Researcher: Our target is Protein C10 from Endopterygota, possibly just one domain of it. The site is mostly helical, with hydrophobic side chains bordered by polar and charged ones, and the binder is an 89-residue miniprotein.

The target sequence is: MNNDTAKQILIDIIRTVNQPENSKKLSEAKASAGKEMLLMMQHVFPLVMQLQTEVIKSYGFSGNREGLVQFSQLIRELEREDVEIARLRSQIRAIYLPPIAINTTNDILI

The starting binder, our first baseline, is: SKEEARKLLKIVDAMDKVLKRYEERIKRGESKELSEKIEKELVSLLRKAGKVLPDDEELKRHLRRIKERGKSKAEVEPAIPSVFDKVTV

Here is the predicted structure of the unmutated complex.
Amino acid sequence: MNNDTAKQILIDIIRTVNQPENSKKLSEAKASAGKEMLLMMQHVFPLVMQLQTEVIKSYGFSGNREGLVQFSQLIRELEREDVEIARLRSQIRAIYLPPIAINTTNDILI
Amino acid sequence: SKEEARKLLKIVDAMDKVLKRYEERIKRGESKELSEKIEKELVSLLRKAGKVLPDDEELKRHLRRIKERGKSKAEVEPAIPSVFDKVTV
Repeated sequence: MNNDTAKQILIDIIRTVNQPENSKKLSEAKASAGKEMLLMMQHVFPLVMQLQTEVIKSYGFSGNREGLVQFSQLIRELEREDVEIARLRSQIRAIYLPPIAINTTNDILI
Repeated sequence: SKEEARKLLKIVDAMDKVLKRYEERIKRGESKELSEKIEKELVSLLRKAGKVLPDDEELKRHLRRIKERGKSKAEVEPAIPSVFDKVTV
């Protein structure tokens, strides 16, 4: 997978998450988790995985959890050398991860 | 790698089962703190994730913090999303 295709897929994920029906479902899942980060993993994550899996399937990846993990590993490799891919992934993660988890994954904080 | 992906998914599945038990306790009105058993299970799964991804600096930082500061919810809770983050974009 080349970098241009990777960027297109990441943009489509952002577009899909921002569709009104999906944005509403995501907000409802977040409300169900309340202030508990551990419950975020149960209520929000299955929806996130489903949406991302559906998008990557249209690009030829396996339409299952293994296909999504393989795609995510490839993106993590590409983002090391492509700042725009890293930026797009950061935008996606900000939609469903709490700010503290995002900061620790970026290693920007002390 | 395909083997790495399989191992991560098994860890995520196991974490989901532990977190379901945590949620059931909260629904019964029990404390939002982690029981000793749940703490040990989550830390064990975090260590397994660190072995699958030995070069992951985020996981290494979380595991170091847990080793230095203990297994309380404050130290374990932030590490859990970092594992789920490895199986999505």

Modeller: All the structures and binding effects here come from computation, not measurement.

Researcher: If we make K32N and V89D in the binder, do we lose affinity?

Modeller: Yes, predicted affinity falls sharply. Binder Lys32 only grazes target Glu36, but the binder's terminal Val89 nestles against target Leu10, Phe71, Ser72 and Ile75. The mutant has no reliable pose. Placing a charge in that largely hydrophobic pocket is the likely cost, though the edits aren't separated.

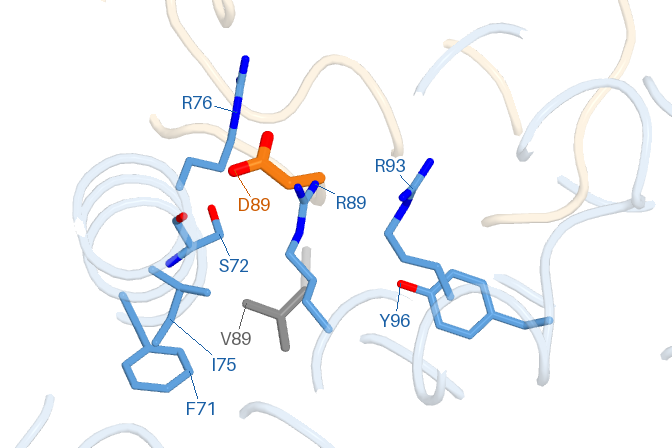
V89D overlaid on the baseline pose, with the old side chain gray, the new one orange, and target residues including Phe71, Ser72 and Ile75 blue. Dashes in these pictures mark polar contacts in a single prediction; some don't hold up in repeat predictions, and the text doesn't count them.

Researcher: Does the Y22N, V87F mutant show enhanced affinity over the baseline?

Modeller: No, predicted affinity is greatly diminished. In binder helix 1, Tyr22 hydrogen-bonds to target Glu36 and covers Leu38 and Leu39; asparagine keeps none of this. In helix 4, Phe87 retains valine's contact with target Val69 but loses Phe45 and Met49. Either loss of hydrophobic contact could be responsible.

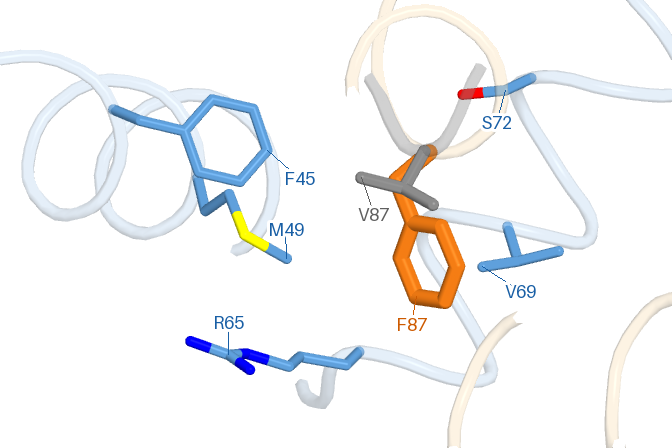
V87F beside target Phe45, Met49, Val69 and Ser72.

Researcher: Briefly, what is the expected effect of D16R with I80V?

Modeller: They are expected to enhance binding, and this mutant becomes the baseline. In binder helix 1, Asp16 hardly reaches target Gln42, whereas arginine hydrogen-bonds to its backbone and lies against Pro46. Binder Val80, in helix 4, touches target Leu38 as isoleucine does. Arginine's reach may help, but neither edit can be credited alone.

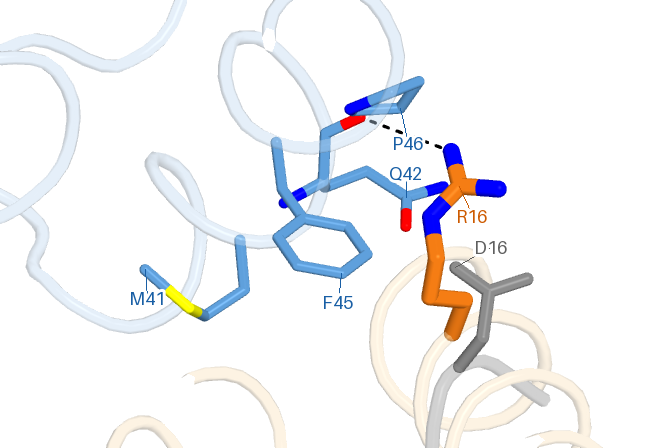
D16R with target Met41, Gln42, Phe45 and Pro46.

Researcher: If we make A5E and L9P, do we lose affinity?

Modeller: Yes, modelled affinity drops steeply, and no dependable pose emerges. In binder helix 1, Ala5 and Leu9 both rest on target Val69, and the leucine also meets Arg65 and Glu66. Proline probably disrupts the helix, while glutamate may fit poorly against a nonpolar neighbour.

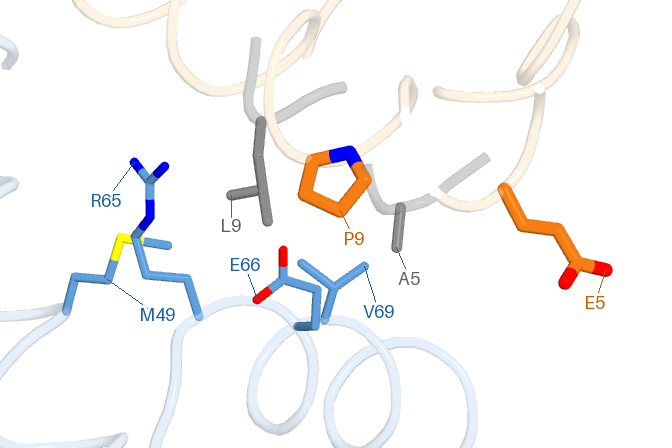
L9P and A5E overlaid on the baseline pose, near target Arg65, Glu66 and Val69.

Researcher: Does the D56S, D85A mutant bind more tightly than the baseline?

Modeller: No, predicted binding is comparable, so the baseline stays. Binder loop residue 56 gives up only a marginal contact with target Arg76. In helix 4, Ala85 forfeits aspartate's salt bridges to target Arg76, Arg89 and Arg93. These apparently add little net benefit, perhaps because pairing charges means stripping water from them.

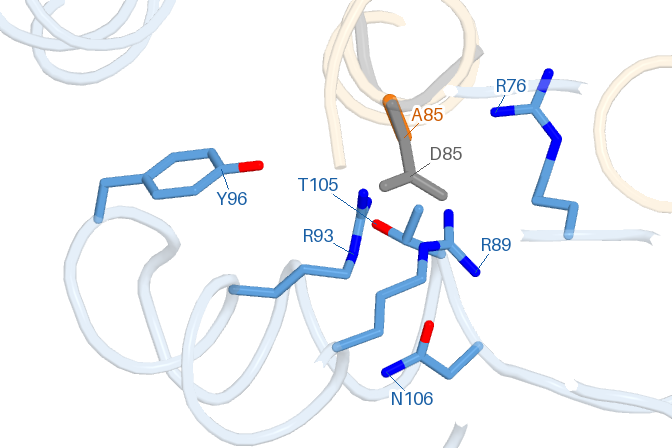
D85A facing target Arg76, Arg89 and Arg93.

Researcher: What should we expect from S1N with F84M?

Modeller: Essentially no effect on predicted binding. The backbone of binder Asn1 hydrogen-bonds to target Gln73. In helix 4, Met84 keeps phenylalanine's contacts with target Met41 and Phe45 and adds Met49, while binder Pro81 slips off target Met41. A flexible hydrophobic chain seems an adequate substitute for the ring.

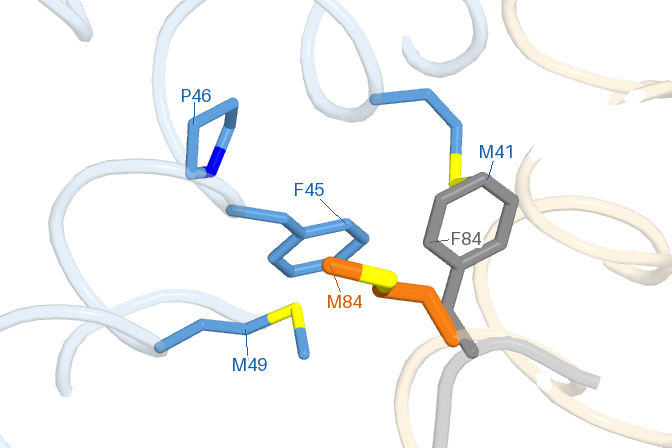
F84M among target Met41, Phe45 and Met49.

Researcher: If we make L19F and T88L, do we lose affinity?

Modeller: No, computed affinity is kept. In binder helix 1, Phe19 extends beyond target Leu38 to Met41 and Gln42. In the binder's tail, Leu88 stays on target Phe45, trading threonine's Met49 contact and Tyr96 hydrogen bond for packing against Val48, Gln52, Leu68 and Tyr96. The broader contact brings no clear advantage, and neither edit carries forward.

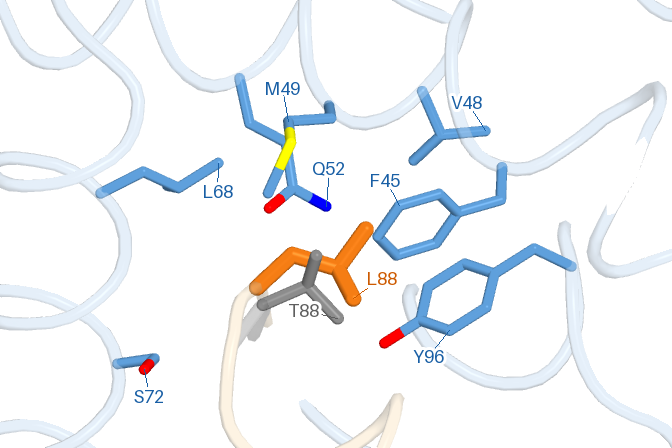
T88L with target Phe45, Val48, Leu68 and Tyr96.

Researcher: Does the R16Q, V89I mutant show enhanced affinity?

Modeller: No, it is predicted to be comparable. Binder Gln16 hydrogen-bonds to the target backbone at Met41 instead of Gln42. Binder Ile89 stays against target Phe71, Ser72 and Ile92, leaving Leu10 and Ile75 and reaching Arg89. Each edit preserves the kind of interaction, which may explain the tolerance.

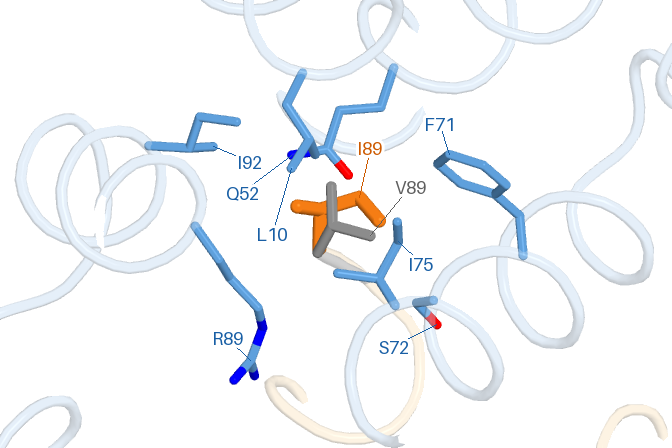
V89I with target Gln52, Phe71, Ser72 and Ile92.

Researcher: For my report, what is the expected effect of E77Q with D85E?

Modeller: No appreciable change in binding is expected. In binder helix 4, Gln77 removes a negative charge near target Glu36 but loses contact with Met37, and binder Tyr22 and Lys73 lose their bonds to that glutamate. Binder Glu85 keeps a salt bridge only to target Arg93 and picks up Leu97. Gains and losses may cancel.

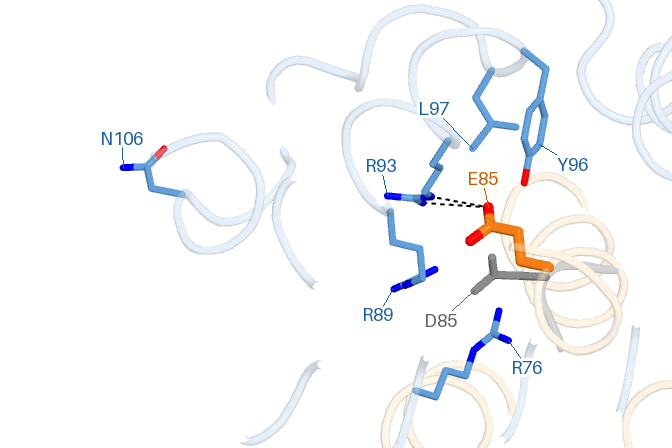
D85E near target Arg76, Arg93 and Leu97.

Researcher: If we make L19I and T88I, do we lose affinity?

Modeller: No, we gain predicted affinity, and both edits join the baseline. Binder Ile19 still touches target Leu38. Binder Ile88 keeps target Phe45 and Met49, adds Leu68, and presses against Tyr96 in place of threonine's hydrogen bond. The neighbouring binder backbone gains hydrogen bonds to target Ser72 and Tyr96, and binder Arg6 pairs with target Glu66. A better-seated tail is a plausible cause, though L19I may contribute.

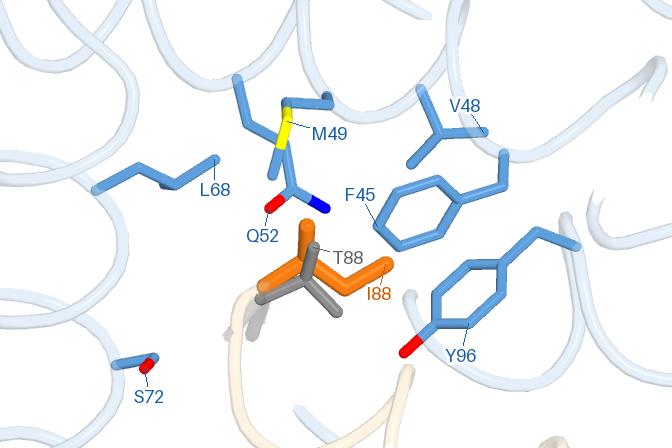
T88I among target Phe45, Met49, Leu68 and Tyr96.

Researcher: Does the L9R, V89W mutant show enhanced affinity over this baseline?

Modeller: No, predicted affinity is severely diminished, and the binder cannot be placed with confidence. Binder Arg9 would put a positive charge where leucine lies against target Arg65 and Val69. Binder Trp89 may be too bulky for valine's place beside target Phe71 and Ser72. Either could account for the result.

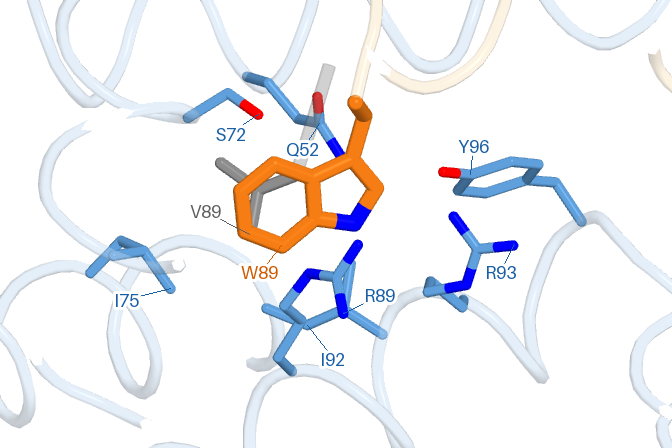
V89W overlaid on the baseline pose, near target Ser72, Ile75, Ile92 and Tyr96.

Researcher: What is the expected effect of A5F with F84Y?

Modeller: They are expected to diminish binding. Binder Phe5 spreads from target Val69 onto Gln70 and Gln73, and binder Tyr84 retains target Met41 and Phe45. Elsewhere, binder Arg16 loses its bond to the target's Gln42 backbone, and binder Val87 leaves target Met49. The extra bulk or the new hydroxyl may shift how the binder sits.

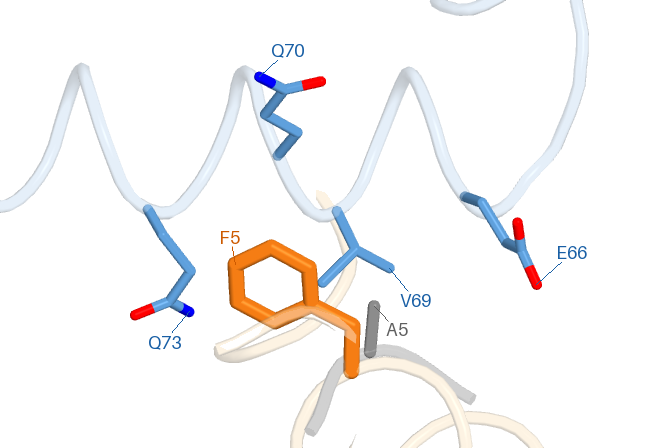
A5F beside target Val69, Gln70 and Gln73.

Researcher: If we make R16W and I88S, do we lose affinity?

Modeller: No, modelled affinity holds. Binder Ser88 loses target Met49 and Leu68 but hydrogen-bonds to Tyr96. Binder Trp16 keeps a bond to the target's Met41 backbone and lies across Gln42, Pro46 and Met49. Its added packing might offset what the tail gives up.

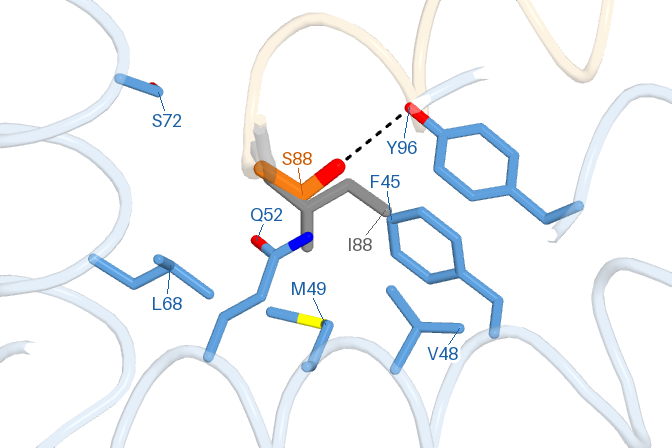
I88S with target Phe45, Met49, Leu68 and Tyr96.

Researcher: Does the E77V, D85E mutant improve on the baseline's affinity?

Modeller: No, the prediction is comparable. Binder Val77 keeps target Met37 and Leu38 without placing a like charge near Glu36. Binder Glu85 preserves the salt bridges to target Arg89 and Arg93. Relieving the apparent repulsion seems to matter little.

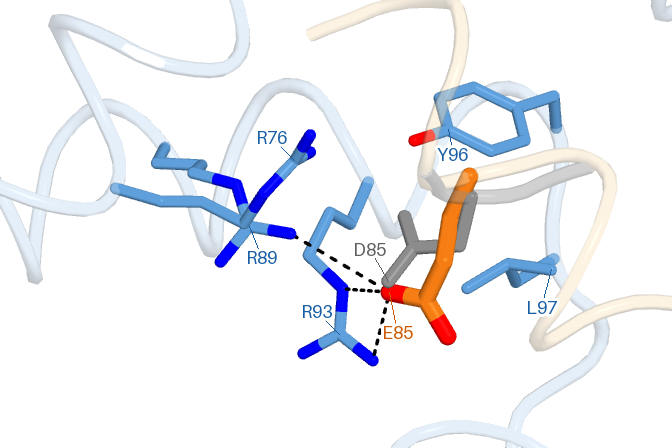
D85E facing target Arg89, Arg93 and Tyr96.

Researcher: In short, what should Y22N with K86W do to binding?

Modeller: Binding is expected to weaken. Binder Asn22 again loses tyrosine's hold on target Glu36, Leu38 and Leu39. In helix 4, Trp86 removes lysine's charge near target Arg76 and rests on Gln73 and Arg76, but lacks the backbone bond to Ser72. Both mutants containing Y22N suffer, which implicates that edit without isolating it.

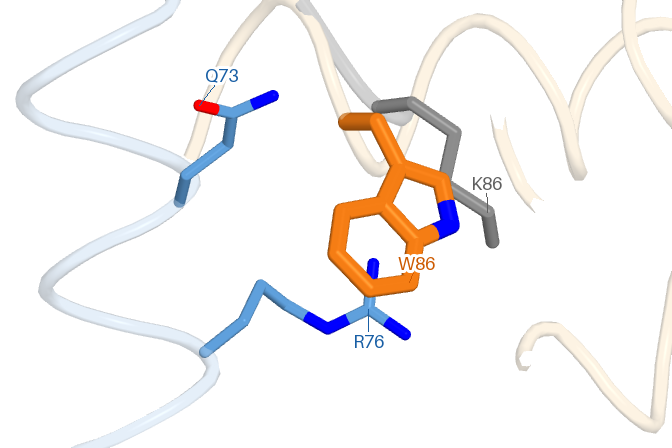
K86W beside target Gln73 and Arg76.

Researcher: If we make E75L and P81L, do we lose affinity?

Modeller: No, predicted affinity is kept. Both sit in binder helix 4, where residue 75 makes no lasting target contact either way. Leu81 keeps proline's contact with target Met41 and adds Met37 and Leu97. The contacts don't explain why this yields no gain.

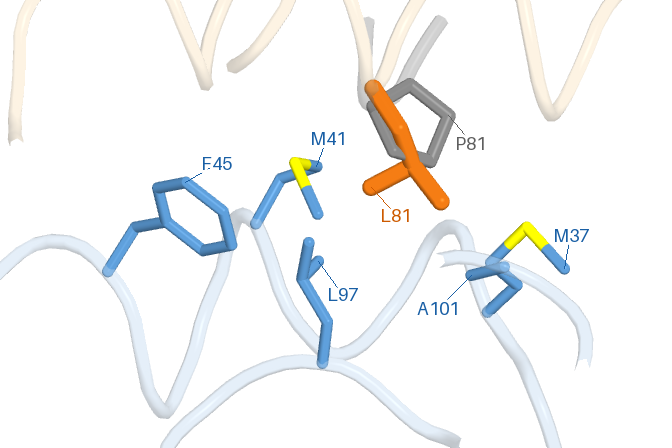
P81L among target Met37, Met41 and Leu97.

Researcher: Does the K20H, R61H mutant show enhanced affinity?

Modeller: No, computed affinity is comparable. Binder residue 20, in helix 1, only brushes target Gln42 before and after. In helix 3, His61 exchanges a glancing contact with target Thr105 for packing against Ile108. Both positions look peripheral.

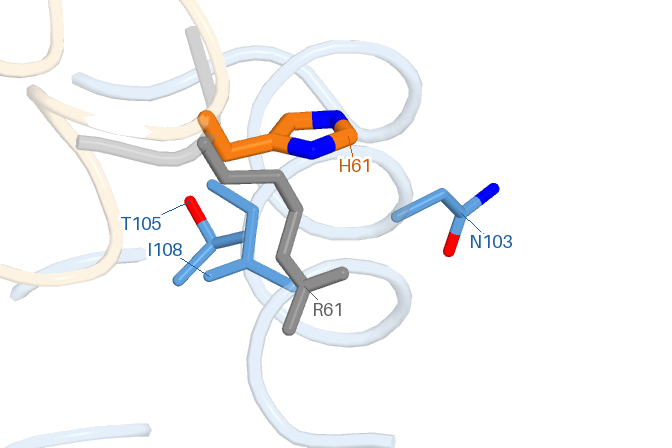
R61H near target Asn103, Thr105 and Ile108.

Researcher: What is the expected effect of V76I with E77V?

Modeller: They are expected to leave binding much the same. Binder residue 76, in helix 4, has no stable target contact in either form. Binder Val77 again covers target Met37 and Leu38 as glutamate does, suggesting that this position needs no charge.

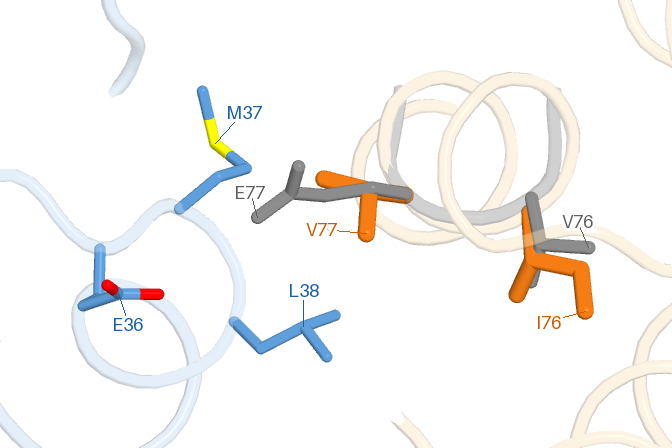
E77V and V76I with target Glu36, Met37 and Leu38.

Researcher: If we make E75L and D85E, do we lose affinity?

Modeller: No, predicted affinity is maintained. Binder Leu75 still doesn't engage the target. Binder Glu85 keeps its bridge to target Arg93, loses the one to Arg89 and touches Leu97, again suggesting that the exact charge pairing matters little.

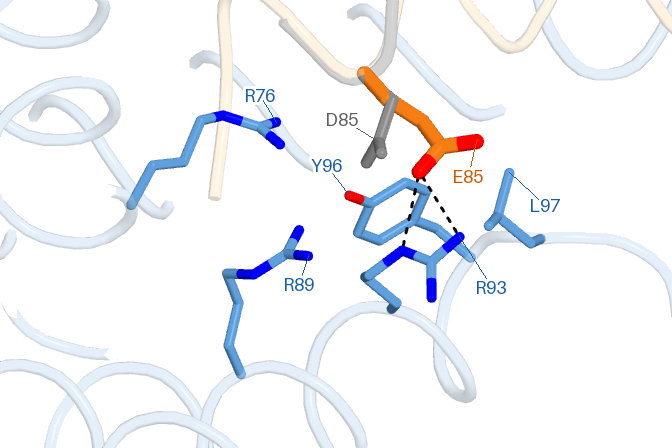
D85E with target Arg89, Arg93 and Leu97.

Researcher: Which design comes out best overall?

Modeller: The one carrying D16R, L19I, I80V and T88I. It is predicted to bind better than the start, with a confidently modelled interface.

Its sequence is: SKEEARKLLKIVDAMRKVIKRYEERIKRGESKELSEKIEKELVSLLRKAGKVLPDDEELKRHLRRIKERGKSKAEVEPAVPSVFDKVIV

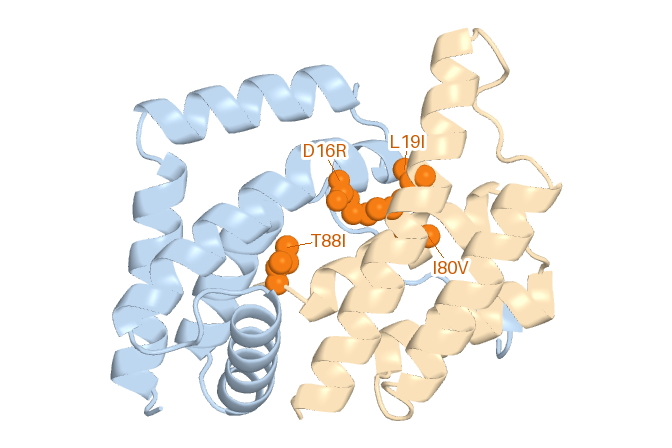
The whole final complex, with the target pale blue, the binder pale orange, and side chains that differ from the start as orange spheres.

Researcher: So what does this target want from a binder?

Modeller: The predictions favor well-fitted hydrophobic side chains along helix 1, helix 4 and the tail, although paired edits leave individual roles inferred. At the binder's far end, they favor phenylalanine or methionine at 84 against target Met41 and Phe45, valine at 87, and isoleucine at 88 among target Phe45, Met49, Leu68 and Tyr96. Serine at 88 is tolerated alongside binder Trp16. Binder position 89 suits valine or isoleucine beside target Phe71, with the tail's backbone hydrogen-bonding to target Gln52.

In binder helix 1, they favor a small Ala5 and a nonpolar Leu9 over target Val69, with binder Ile19 and Tyr22 over target Leu38. Binder position 16 suits a side chain able to reach and hydrogen-bond to the target backbone, as arginine, glutamine and tryptophan can. Charges at binder positions 77 and 85 appear dispensable.

The predictions argue against aspartate or tryptophan at binder position 89, proline or arginine at 9, glutamate or phenylalanine at 5, and asparagine at 22. V87F, F84Y and K86W are also suspect, though each comes with another possible culprit. Overall, they favor side chains that fit this surface, and added contacts alone do not guarantee a gain.